# Mutating a minibinder against phosphoglycolate phosphatase

The target is a bacterial phosphoglycolate phosphatase.

Target sequence: MYNTILFDNDGVLVETEVWYFRANVKVLKELGVTLHEDEYLELMAVGKTSWEVARAQGISEETIVQTRYKRDEYYQEYLKNEDIEINGVEDILQELKRKYQMAIITTSRRVDFELIHAQRNITRYMDFVLCVEDYPRAKPYPDPYLAGLEKFKAKKEETLVVEDSQRGLKSAVAANIDCIIVKNDFVSSHDFSSAKHKIDNLSGLLNIL

Starting binder sequence: MEEFTPKEREALKIISEVERSAEGFEFLSKKEQIRILKEKIKELPPPPFSLDWLLDFLERVFRKYY

Computed backbone of the complex, before any changes:
Amino acid sequence: MYNTILFDNDGVLVETEVWYFRANVKVLKELGVTLHEDEYLELMAVGKTSWEVARAQGISEETIVQTRYKRDEYYQEYLKNEDIEINGVEDILQELKRKYQMAIITTSRRVDFELIHAQRNITRYMDFVLCVEDYPRAKPYPDPYLAGLEKFKAKKEETLVVEDSQRGLKSAVAANIDCIIVKNDFVSSHDFSSAKHKIDNLSGLLNIL
Amino acid sequence: MEEFTPKEREALKIISEVERSAEGFEFLSKKEQIRILKEKIKELPPPPFSLDWLLDFLERVFRKYY
């Protein structure tokens, strides 16, 4: 019987991954480099970055280092100005709050997380939020979800992780916590065979819990 | 736009190589990013210039651009 839910943020509570891609598209275009979605997704899958495309076209390391902050600024502008809402999330969290203690465990930097949630009512349903600065190793290591367990003083067998990515699933599995995967079309090619369940959207939790 | 000296451009190539060897570097906190860069740079064969200078240069570049 679950009493604790640990949510991922990106792709689960808000849709931010397409905007990170578009920030990379924009900064590379300013360098004369065209970035295609399929090559971006391929690079991210193997732990590389879009800067590999710039390098392949002869962009120097000094230009890359001097430009990388612009990508971060573009991403932050998108987070402030664009529609990142996933329909129905707030209603589901309101329902779940009646029975569960809940937190967000995200790989986002706190500055980005705060921009994402500045004009939303999602975090008010959460007992706390852990950002990338709050644990030593990021997903897929178990550290983020173990930190969440420790802060709640929760039992692993009574805790559920909700994720959209293979890195997040691996993190939950490494922590020995059950994990449900929410479908996210932007990253849909991942192997989710070790997930407890897969659901199309967050409302599917109401049918499982 | 700051212009780098030839020595500094060589150092940027070294920093880039170290960064690219660290799996998932982009997803680490800034604290972990600088820690790993310093650790891996210390493990390299000595560059043709001072290790202390390289680590100091890394700090300045990281603070400004990362």

Every structure and binding outcome here comes from computation, not from experiment.

## Round 1: Arg9Lys, Leu12Phe, Arg20Glu, Ser29Asp

In the starting binder, our first parent, Arg9 and Arg20 form salt bridges with target Glu62 and Glu52, respectively. Leu12 rests on target Glu62 and Val65, and Ser29 on target Val132 and Glu133.

These mutations are expected to hurt badly, and the parent stays. The variant cannot be placed reliably on the target. Both new acids would sit near target glutamates, so repulsion is a plausible cause.

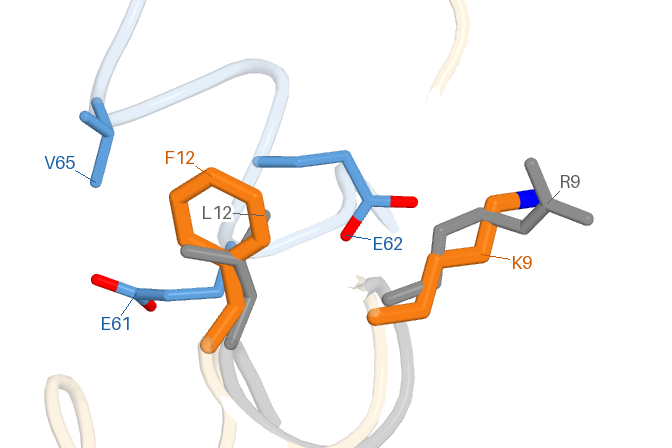
Leu12Phe and Arg9Lys, with old side chains gray, new ones orange, and target Glu61, Glu62 and Val65 blue. In every panel, a dashed line is a polar contact in that particular model; the text goes by what most predictions agree on, which may be fewer bonds.

## Round 2: Glu3Lys, Ala22Val, Phe27Lys, Glu32Gln

The binder's Glu3 and Ala22 make no lasting contact. Its loop residue Phe27 leans on target Met44 and Arg167, while Glu32, in helix 2, grazes target Pro136.

The set is expected to help and becomes the parent. Gln32 hydrogen bonds to the target backbone at Val132, Tyr135 and Pro136, binder Tyr65 gains a hydrogen bond to target Gln66, and Lys27 only skims the surface. An amide can donate hydrogen bonds where a carboxylate cannot, which may contribute, though no mutation is tested alone.

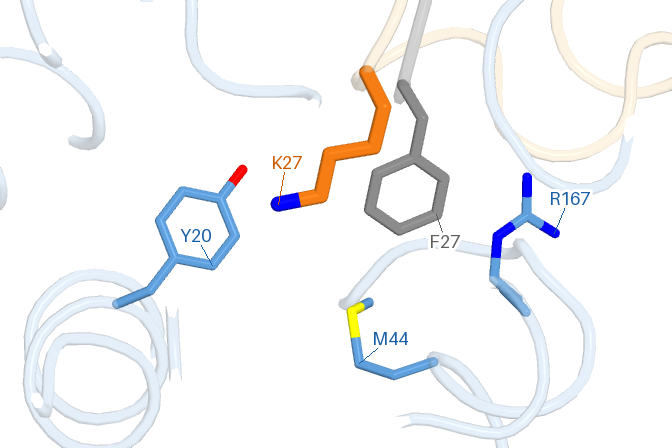
Phe27Lys with target Tyr20, Met44 and Arg167.

## Round 3: Phe4Pro, Glu23Arg, Glu26Pro

All three sit in binder loops. Phe4 lies against target Glu62 and Gln66, and Glu23 pairs with target Arg167. Glu26 hydrogen bonds to target Tyr20, touches Thr49 and pairs with Arg71.

The combination is expected to hurt severely and is dropped. No dependable binding mode emerges. Arg23 may repel target Arg167, while the prolines restrict the backbone.

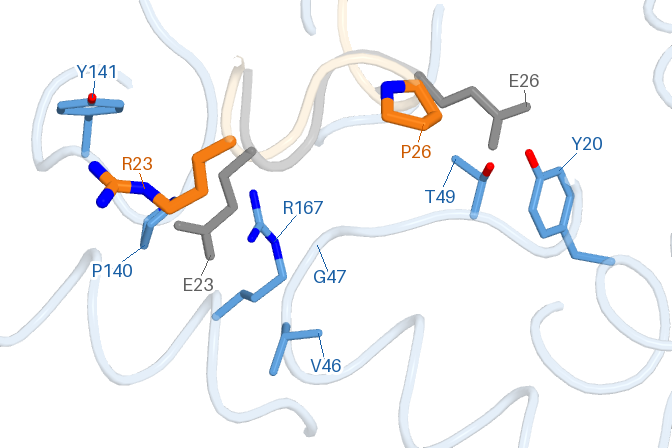
Glu26Pro and Glu23Arg overlaid on the parent's pose, with target Tyr20, Thr49 and Arg167.

## Round 4: Leu12Phe, Lys13Ser, Arg20Leu, Glu26Arg

Along binder helix 1, Leu12 meets target Glu62 and Val65, Lys13 brushes target Glu61, and Arg20 pairs with target Glu52. The loop's Glu26 pairs with target Arg71.

We keep the parent, as these changes are expected to hurt greatly. The variant's position is uncertain, but lost salt bridges and an arginine facing target Arg71 are likely liabilities.

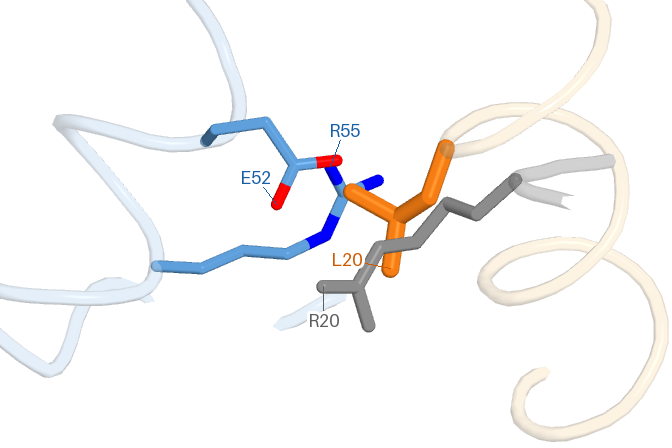
Arg20Leu overlaid on the parent's pose, with target Glu52 and Arg55.

## Round 5: Glu2Gln, Ser29Tyr

Binder Glu2 shares a backbone hydrogen bond with target Gln66. In the central loop, Ser29 nestles against target Val132 and Glu133.

Expected to hurt sharply, the pair is discarded. The modelled complex is too uncertain to show why, though tyrosine may be too large for the serine's space.

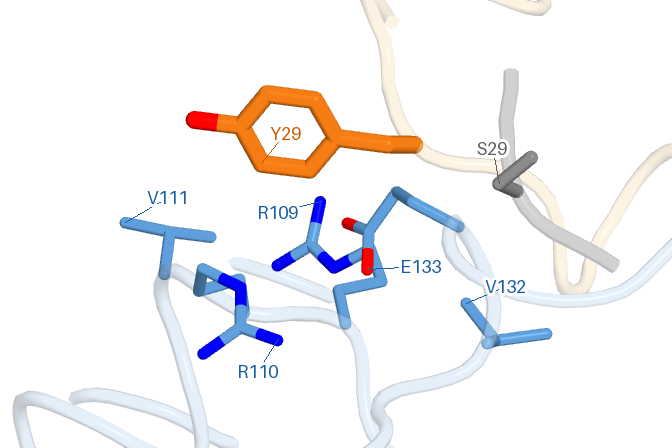
Ser29Tyr with target Arg109, Val132 and Glu133.

## Round 6: Arg20Asp, Lys31Asp, Tyr65Phe

Binder Arg20 pairs with target Glu52, while Lys31 has no regular partner. Tyr65, in helix 3, touches target Val65 and hydrogen bonds to target Gln66.

This set is expected to hurt badly, so the parent remains. No credible placement results. Asp20 could repel target Glu52, and phenylalanine lacks tyrosine's hydrogen-bonding hydroxyl.

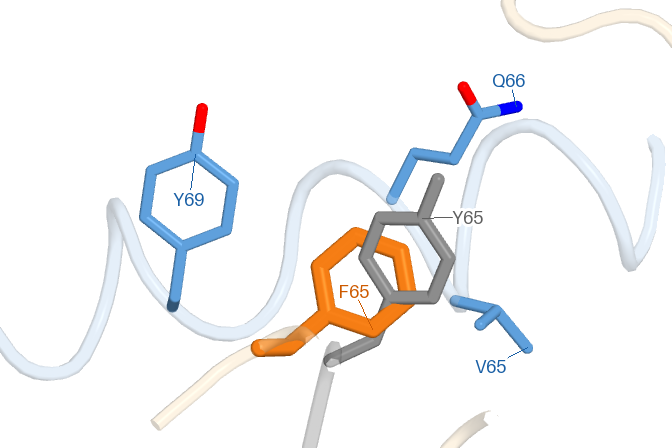
Tyr65Phe with target Val65, Gln66 and Tyr69.

## Round 7: Phe25Val, Glu26Tyr

In the binder's central loop, Phe25 has no stable contact, whereas Glu26 engages target Tyr20, Thr49 and Arg71.

Together the mutations are expected to hurt heavily, and neither is kept. New contacts cannot be assigned. A neutral ring cannot replace the salt bridge, which may explain the loss.

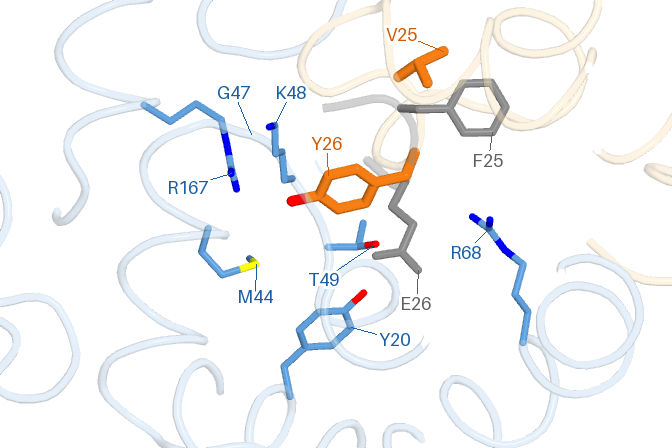
Glu26Tyr and Phe25Val with target Tyr20, Gly47, Thr49 and Arg68.

## Round 8: Glu2His, Arg20Leu, Glu26Phe, Lys30Thr

Binder Glu2 bonds to target Gln66, and Arg20 and Glu26 pair with target Glu52 and Arg71. Lys30, in helix 2, sits near the similarly charged target Arg109.

The changes are expected to hurt severely and are set aside. The binder finds no clear orientation. Any relief of repulsion at position 30 is probably outweighed by the lost salt bridges.

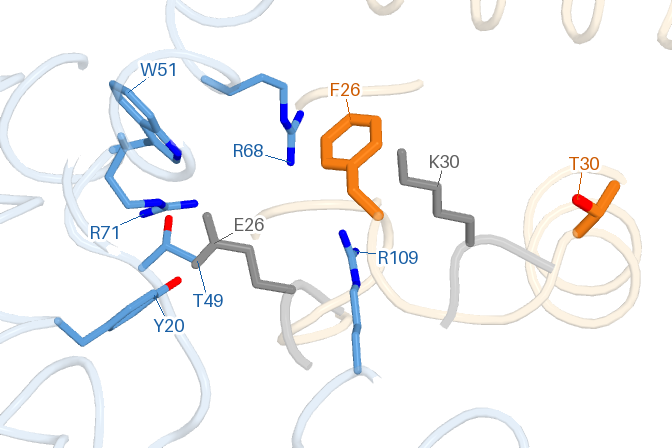
Glu26Phe and Lys30Thr overlaid on the parent's pose, with target Tyr20, Arg71 and Arg109.

## Round 9: Glu2Asn, Tyr66Asp

Binder Glu2 has its backbone hydrogen bond with target Gln66. The C-terminal Tyr66 lies against target Val65 and Arg68, hydrogen bonding to the latter.

The parent stands, because the pair is expected to hurt greatly. Without a trustworthy complex, we can only suspect that a short acid cannot replace the ring's packing, even beside an arginine.

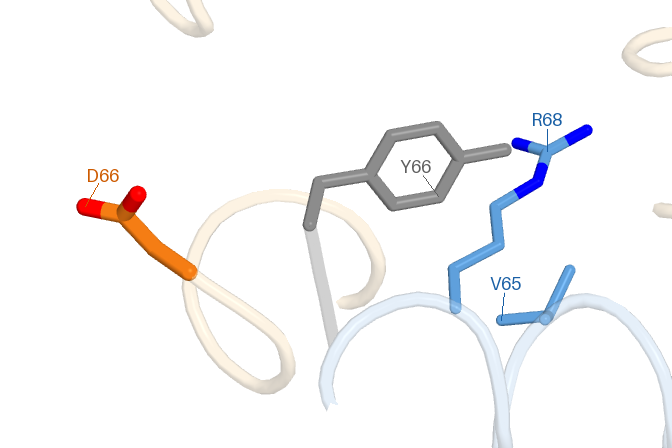
Tyr66Asp with target Val65 and Arg68.

## Round 10: Met1Arg, Phe25Tyr, Gln32Ile

Binder Met1 rests on target Thr63 and Gln66, and Phe25 has no consistent partner. Gln32 bonds to the target backbone at Val132, Tyr135 and Pro136.

This trio is expected to hurt badly and goes no further. Its placement is unresolved, but isoleucine's side chain cannot hydrogen bond, suggesting one cause.

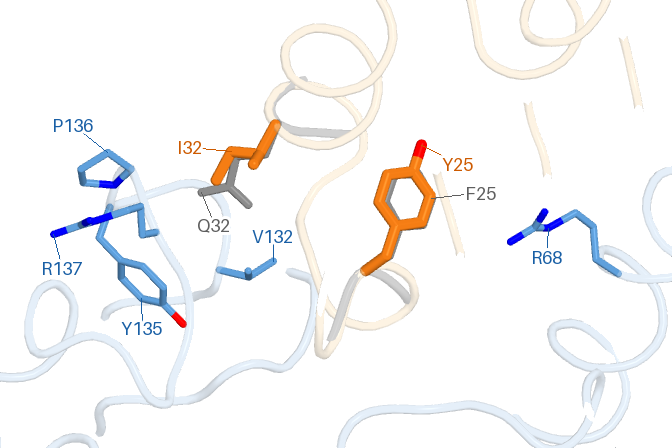
Gln32Ile and Phe25Tyr overlaid on the parent's pose, with target Val132, Tyr135 and Pro136.

## Round 11: Glu19Pro, Leu28Val, Lys30Ile

Glu19, in binder helix 1, forms a salt bridge with target Arg68. Leu28 grazes target Val132 and Ala138, and Lys30 neighbors target Arg109.

We drop the set, which is expected to hurt steeply. No reliable arrangement is predicted. Proline removes the charge and may also distort the helix.

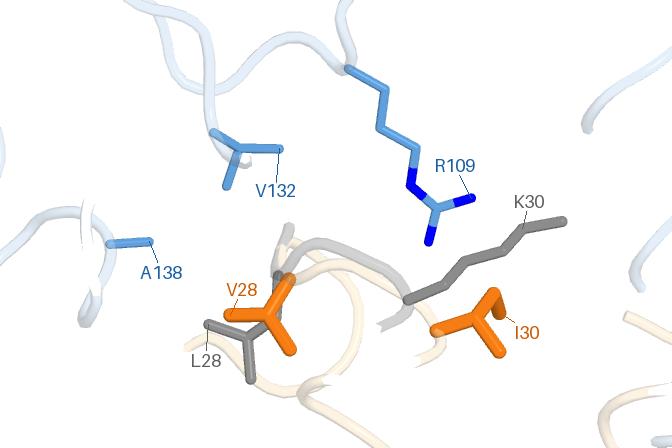
Leu28Val and Lys30Ile overlaid on the parent's pose, with target Arg109, Val132 and Ala138.

## Round 12: Glu2His, Ser16Lys, Glu26Gln

Ser16, in binder helix 1, hydrogen bonds to target Arg55 and Glu61. Glu2 bonds to target Gln66, and Glu26 pairs with target Arg71.

These mutations are expected to hurt severely, leaving the parent in place. The new interface is undefined. Lysine may crowd a tight site, and glutamine keeps glutamate's length without its charge.

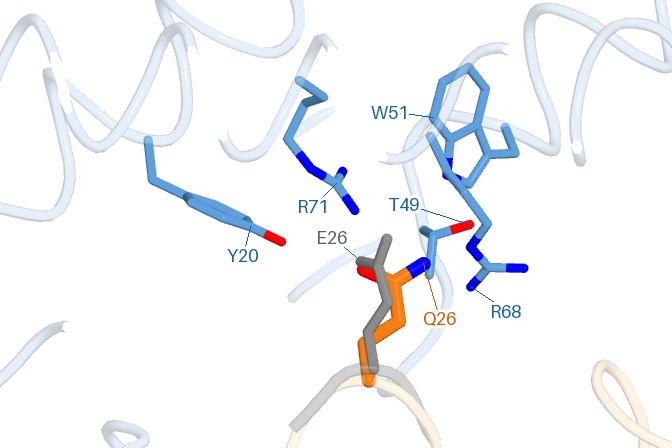
Glu26Gln overlaid on the parent's pose, with target Tyr20, Arg68 and Arg71.

## Round 13: Met1Tyr, Gln32Leu

Binder Met1 touches target Thr63 and Gln66, while Gln32 hydrogen bonds to the target backbone around Tyr135.

The pair is expected to hurt heavily and is not kept. As in round 10, the binder cannot be positioned with confidence. Losing the amide is a plausible shared cause, but both rounds also replace Met1.

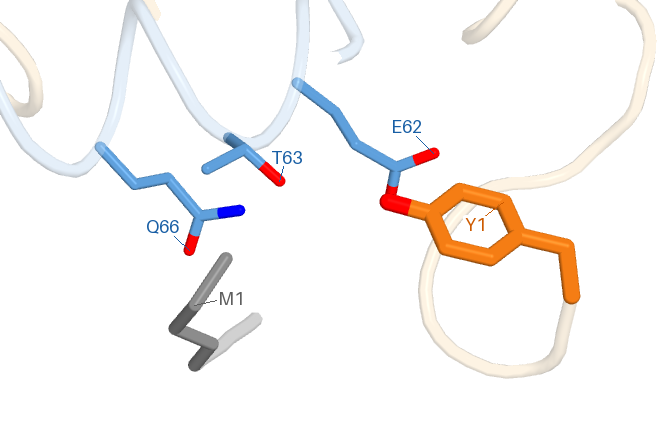
Met1Tyr overlaid on the parent's pose, with target Glu62, Thr63 and Gln66.

## Round 14: Phe4Thr, Arg20Trp, Gly24Ser, Val61Phe

Binder Phe4 contacts target Glu62 and Gln66, and Arg20 pairs with target Glu52 beside Arg55. Gly24 bonds backbone to backbone with target Gly47, and Val61, in helix 3, brushes target Val65.

Expected to hurt greatly, the set is discarded. No convincing complex forms in the model. Reduced packing at position 4 and the lost charge at 20 could both matter.

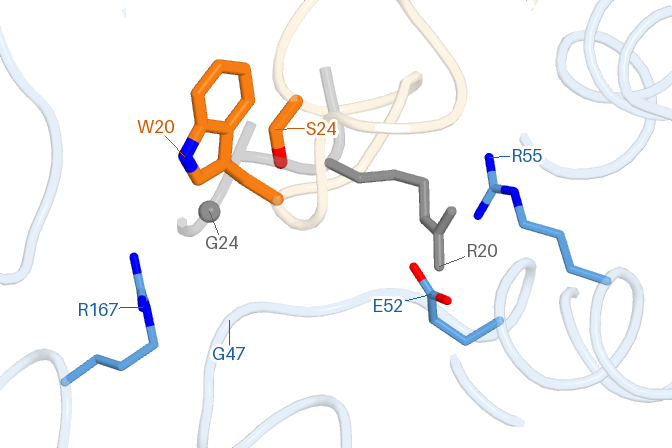
Arg20Trp and Gly24Ser overlaid on the parent's pose, with target Gly47, Glu52 and Arg55.

## Round 15: Phe4Trp, Glu26Asp

Binder Phe4 lies on target Glu62 and Gln66. Glu26 reaches target Tyr20, Thr49 and Arg71.

The pair is expected to hurt, though less than the earlier setbacks, and the parent stays. Trp4 keeps the same partners. Asp26 pairs with target Arg68 and Arg71 but loses the hydrogen bond to Tyr20. The bonds from binder Gln32 to target Val132 and from binder Tyr65 to target Gln66 also disappear. Keeping the charge may preserve the binding mode, while the shorter acid or larger ring worsens the fit.

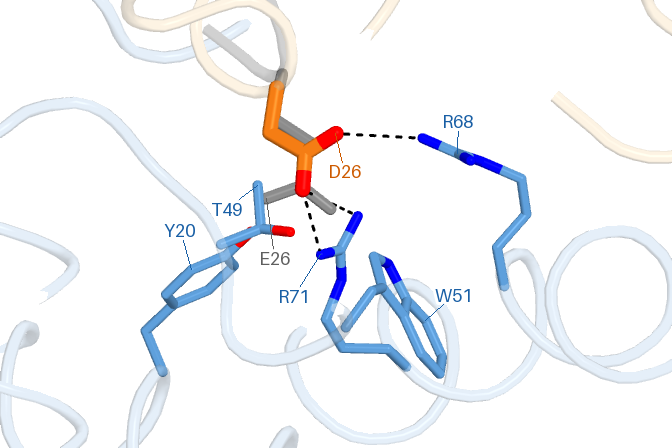
Glu26Asp with target Tyr20, Thr49, Arg68 and Arg71.

## Round 16: Ser16Ala, Gly24Asn

Binder Ser16 hydrogen bonds to target Arg55 and Glu61, and Gly24 shares a backbone hydrogen bond with target Gly47.

This pair is expected to help, and both mutations join the parent. Ala16 gives up the hydrogen bonds but still touches target Glu61. Asn24 keeps the backbone bond and adds packing against target Arg167.

Elsewhere, binder Glu26 gains a salt bridge with target Arg68, Lys27 settles against target Arg167 despite their like charges, and Gln32 loses its bond to target Val132. A better-seated loop may outweigh the losses, although the two mutations' effects cannot be separated.

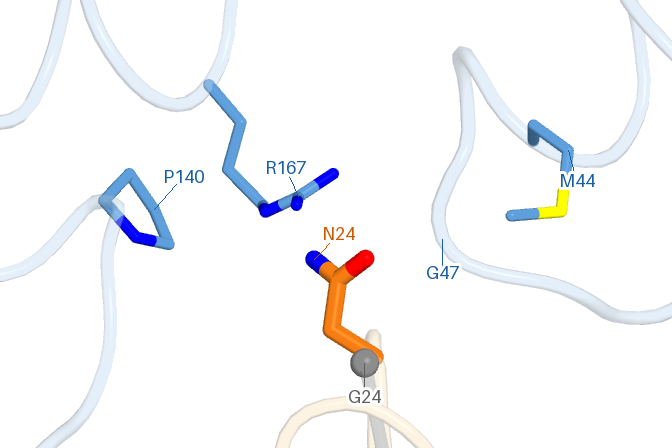
Gly24Asn with target Met44, Gly47, Pro140 and Arg167.

## Round 17: Glu23Pro, Asn24Tyr, Leu28Tyr

In this parent, Glu23 only grazes target Val46 and Gly47. Asn24 contacts target Gly47 and Arg167, and Leu28 skims target Arg109, Val132 and Ala138.

We carry all three forward, since together they are expected to help. Pro23 stays in light contact. Tyr24 retains the backbone bond with target Gly47, adds a hydrogen bond to the backbone of target Ala45, and lies against target Gly47, Pro140 and Arg167. Tyr28 settles onto target Arg137 and Ala138. The rings probably cover surface that the smaller residues left open.

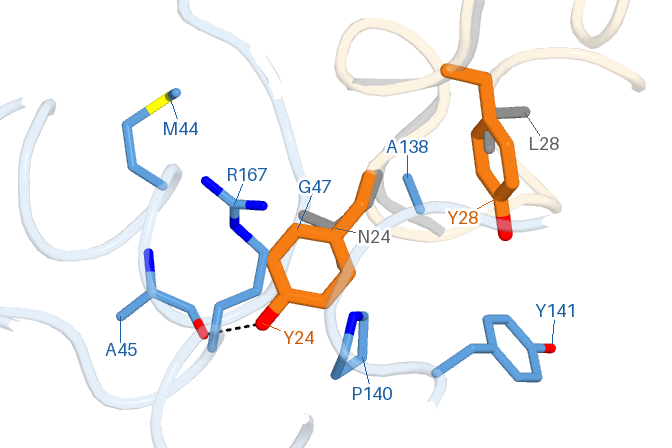
Asn24Tyr and Leu28Tyr with target Ala45, Gly47, Ala138, Pro140 and Arg167.

## Round 18: Phe25Pro, Glu26Ala

Binder Phe25 brushes target Gly47. Glu26 now touches target Thr49, hydrogen bonds to Trp51 and pairs with Arg68 and Arg71.

The mutations are expected to hurt badly, so the parent is retained. Pro25 meets target Thr49 and binder Arg35 bonds to the backbone of target Pro136, but Ala26 makes only glancing contacts. Binder Arg9 and Ser29 lose packing against target Glu62 and Val132, respectively. Removing the acid is the likeliest cause, though proline may also reshape the loop.

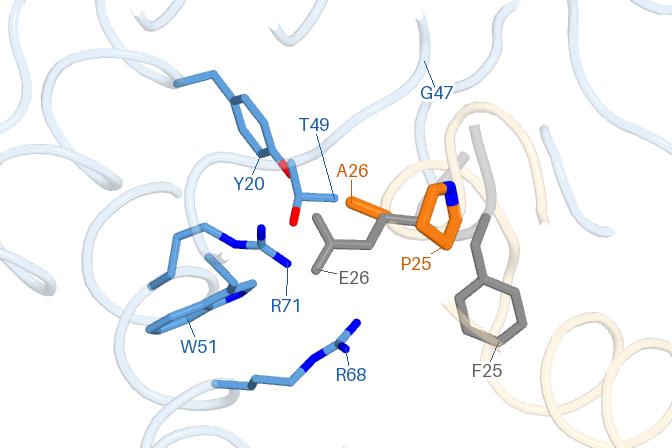
Glu26Ala and Phe25Pro with target Thr49, Trp51, Arg68 and Arg71.

## What this target wants from a binder

The best design comes from round 17 and is predicted to bind far better than the start. It carries Glu3Lys, Ser16Ala, Ala22Val, Glu23Pro, Gly24Tyr, Phe27Lys, Leu28Tyr and Glu32Gln.

Final binder sequence: MEKFTPKEREALKIIAEVERSVPYFEKYSKKQQIRILKEKIKELPPPPFSLDWLLDFLERVFRKYY

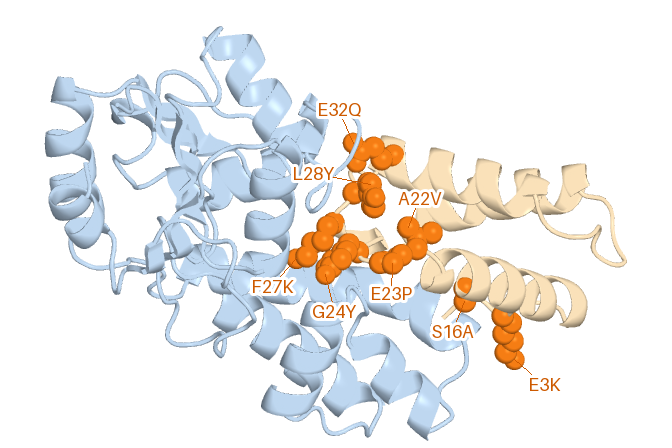
The final complex, with the target pale blue, the binder pale orange and side chains that differ from the start as orange spheres.

The predictions favor a central binder loop with glutamate at 26, facing target Arg68 and Arg71. Every variant replacing it fares worse, even the one with aspartate. Around it, they favor tyrosines at 24 and 28 for packing, a small residue at 29, and glutamine at 32 to hydrogen bond with the target backbone.

Along binder helix 1, the favored pattern is complementary charge: Arg9, Glu19 and Arg20 opposite target Glu62, Arg68 and Glu52, with leucine at 12 and a small side chain at 16. At the binder's ends, Met1, Phe4, Tyr65 and Tyr66 cover the target helix from Glu62 to Arg68.

The predictions disfavor removing or reversing those paired charges, adding bulk at 16 or 29, and placing aliphatic residues at 32 or proline at 19. Because every round changes several residues, each preference is an inference from combinations.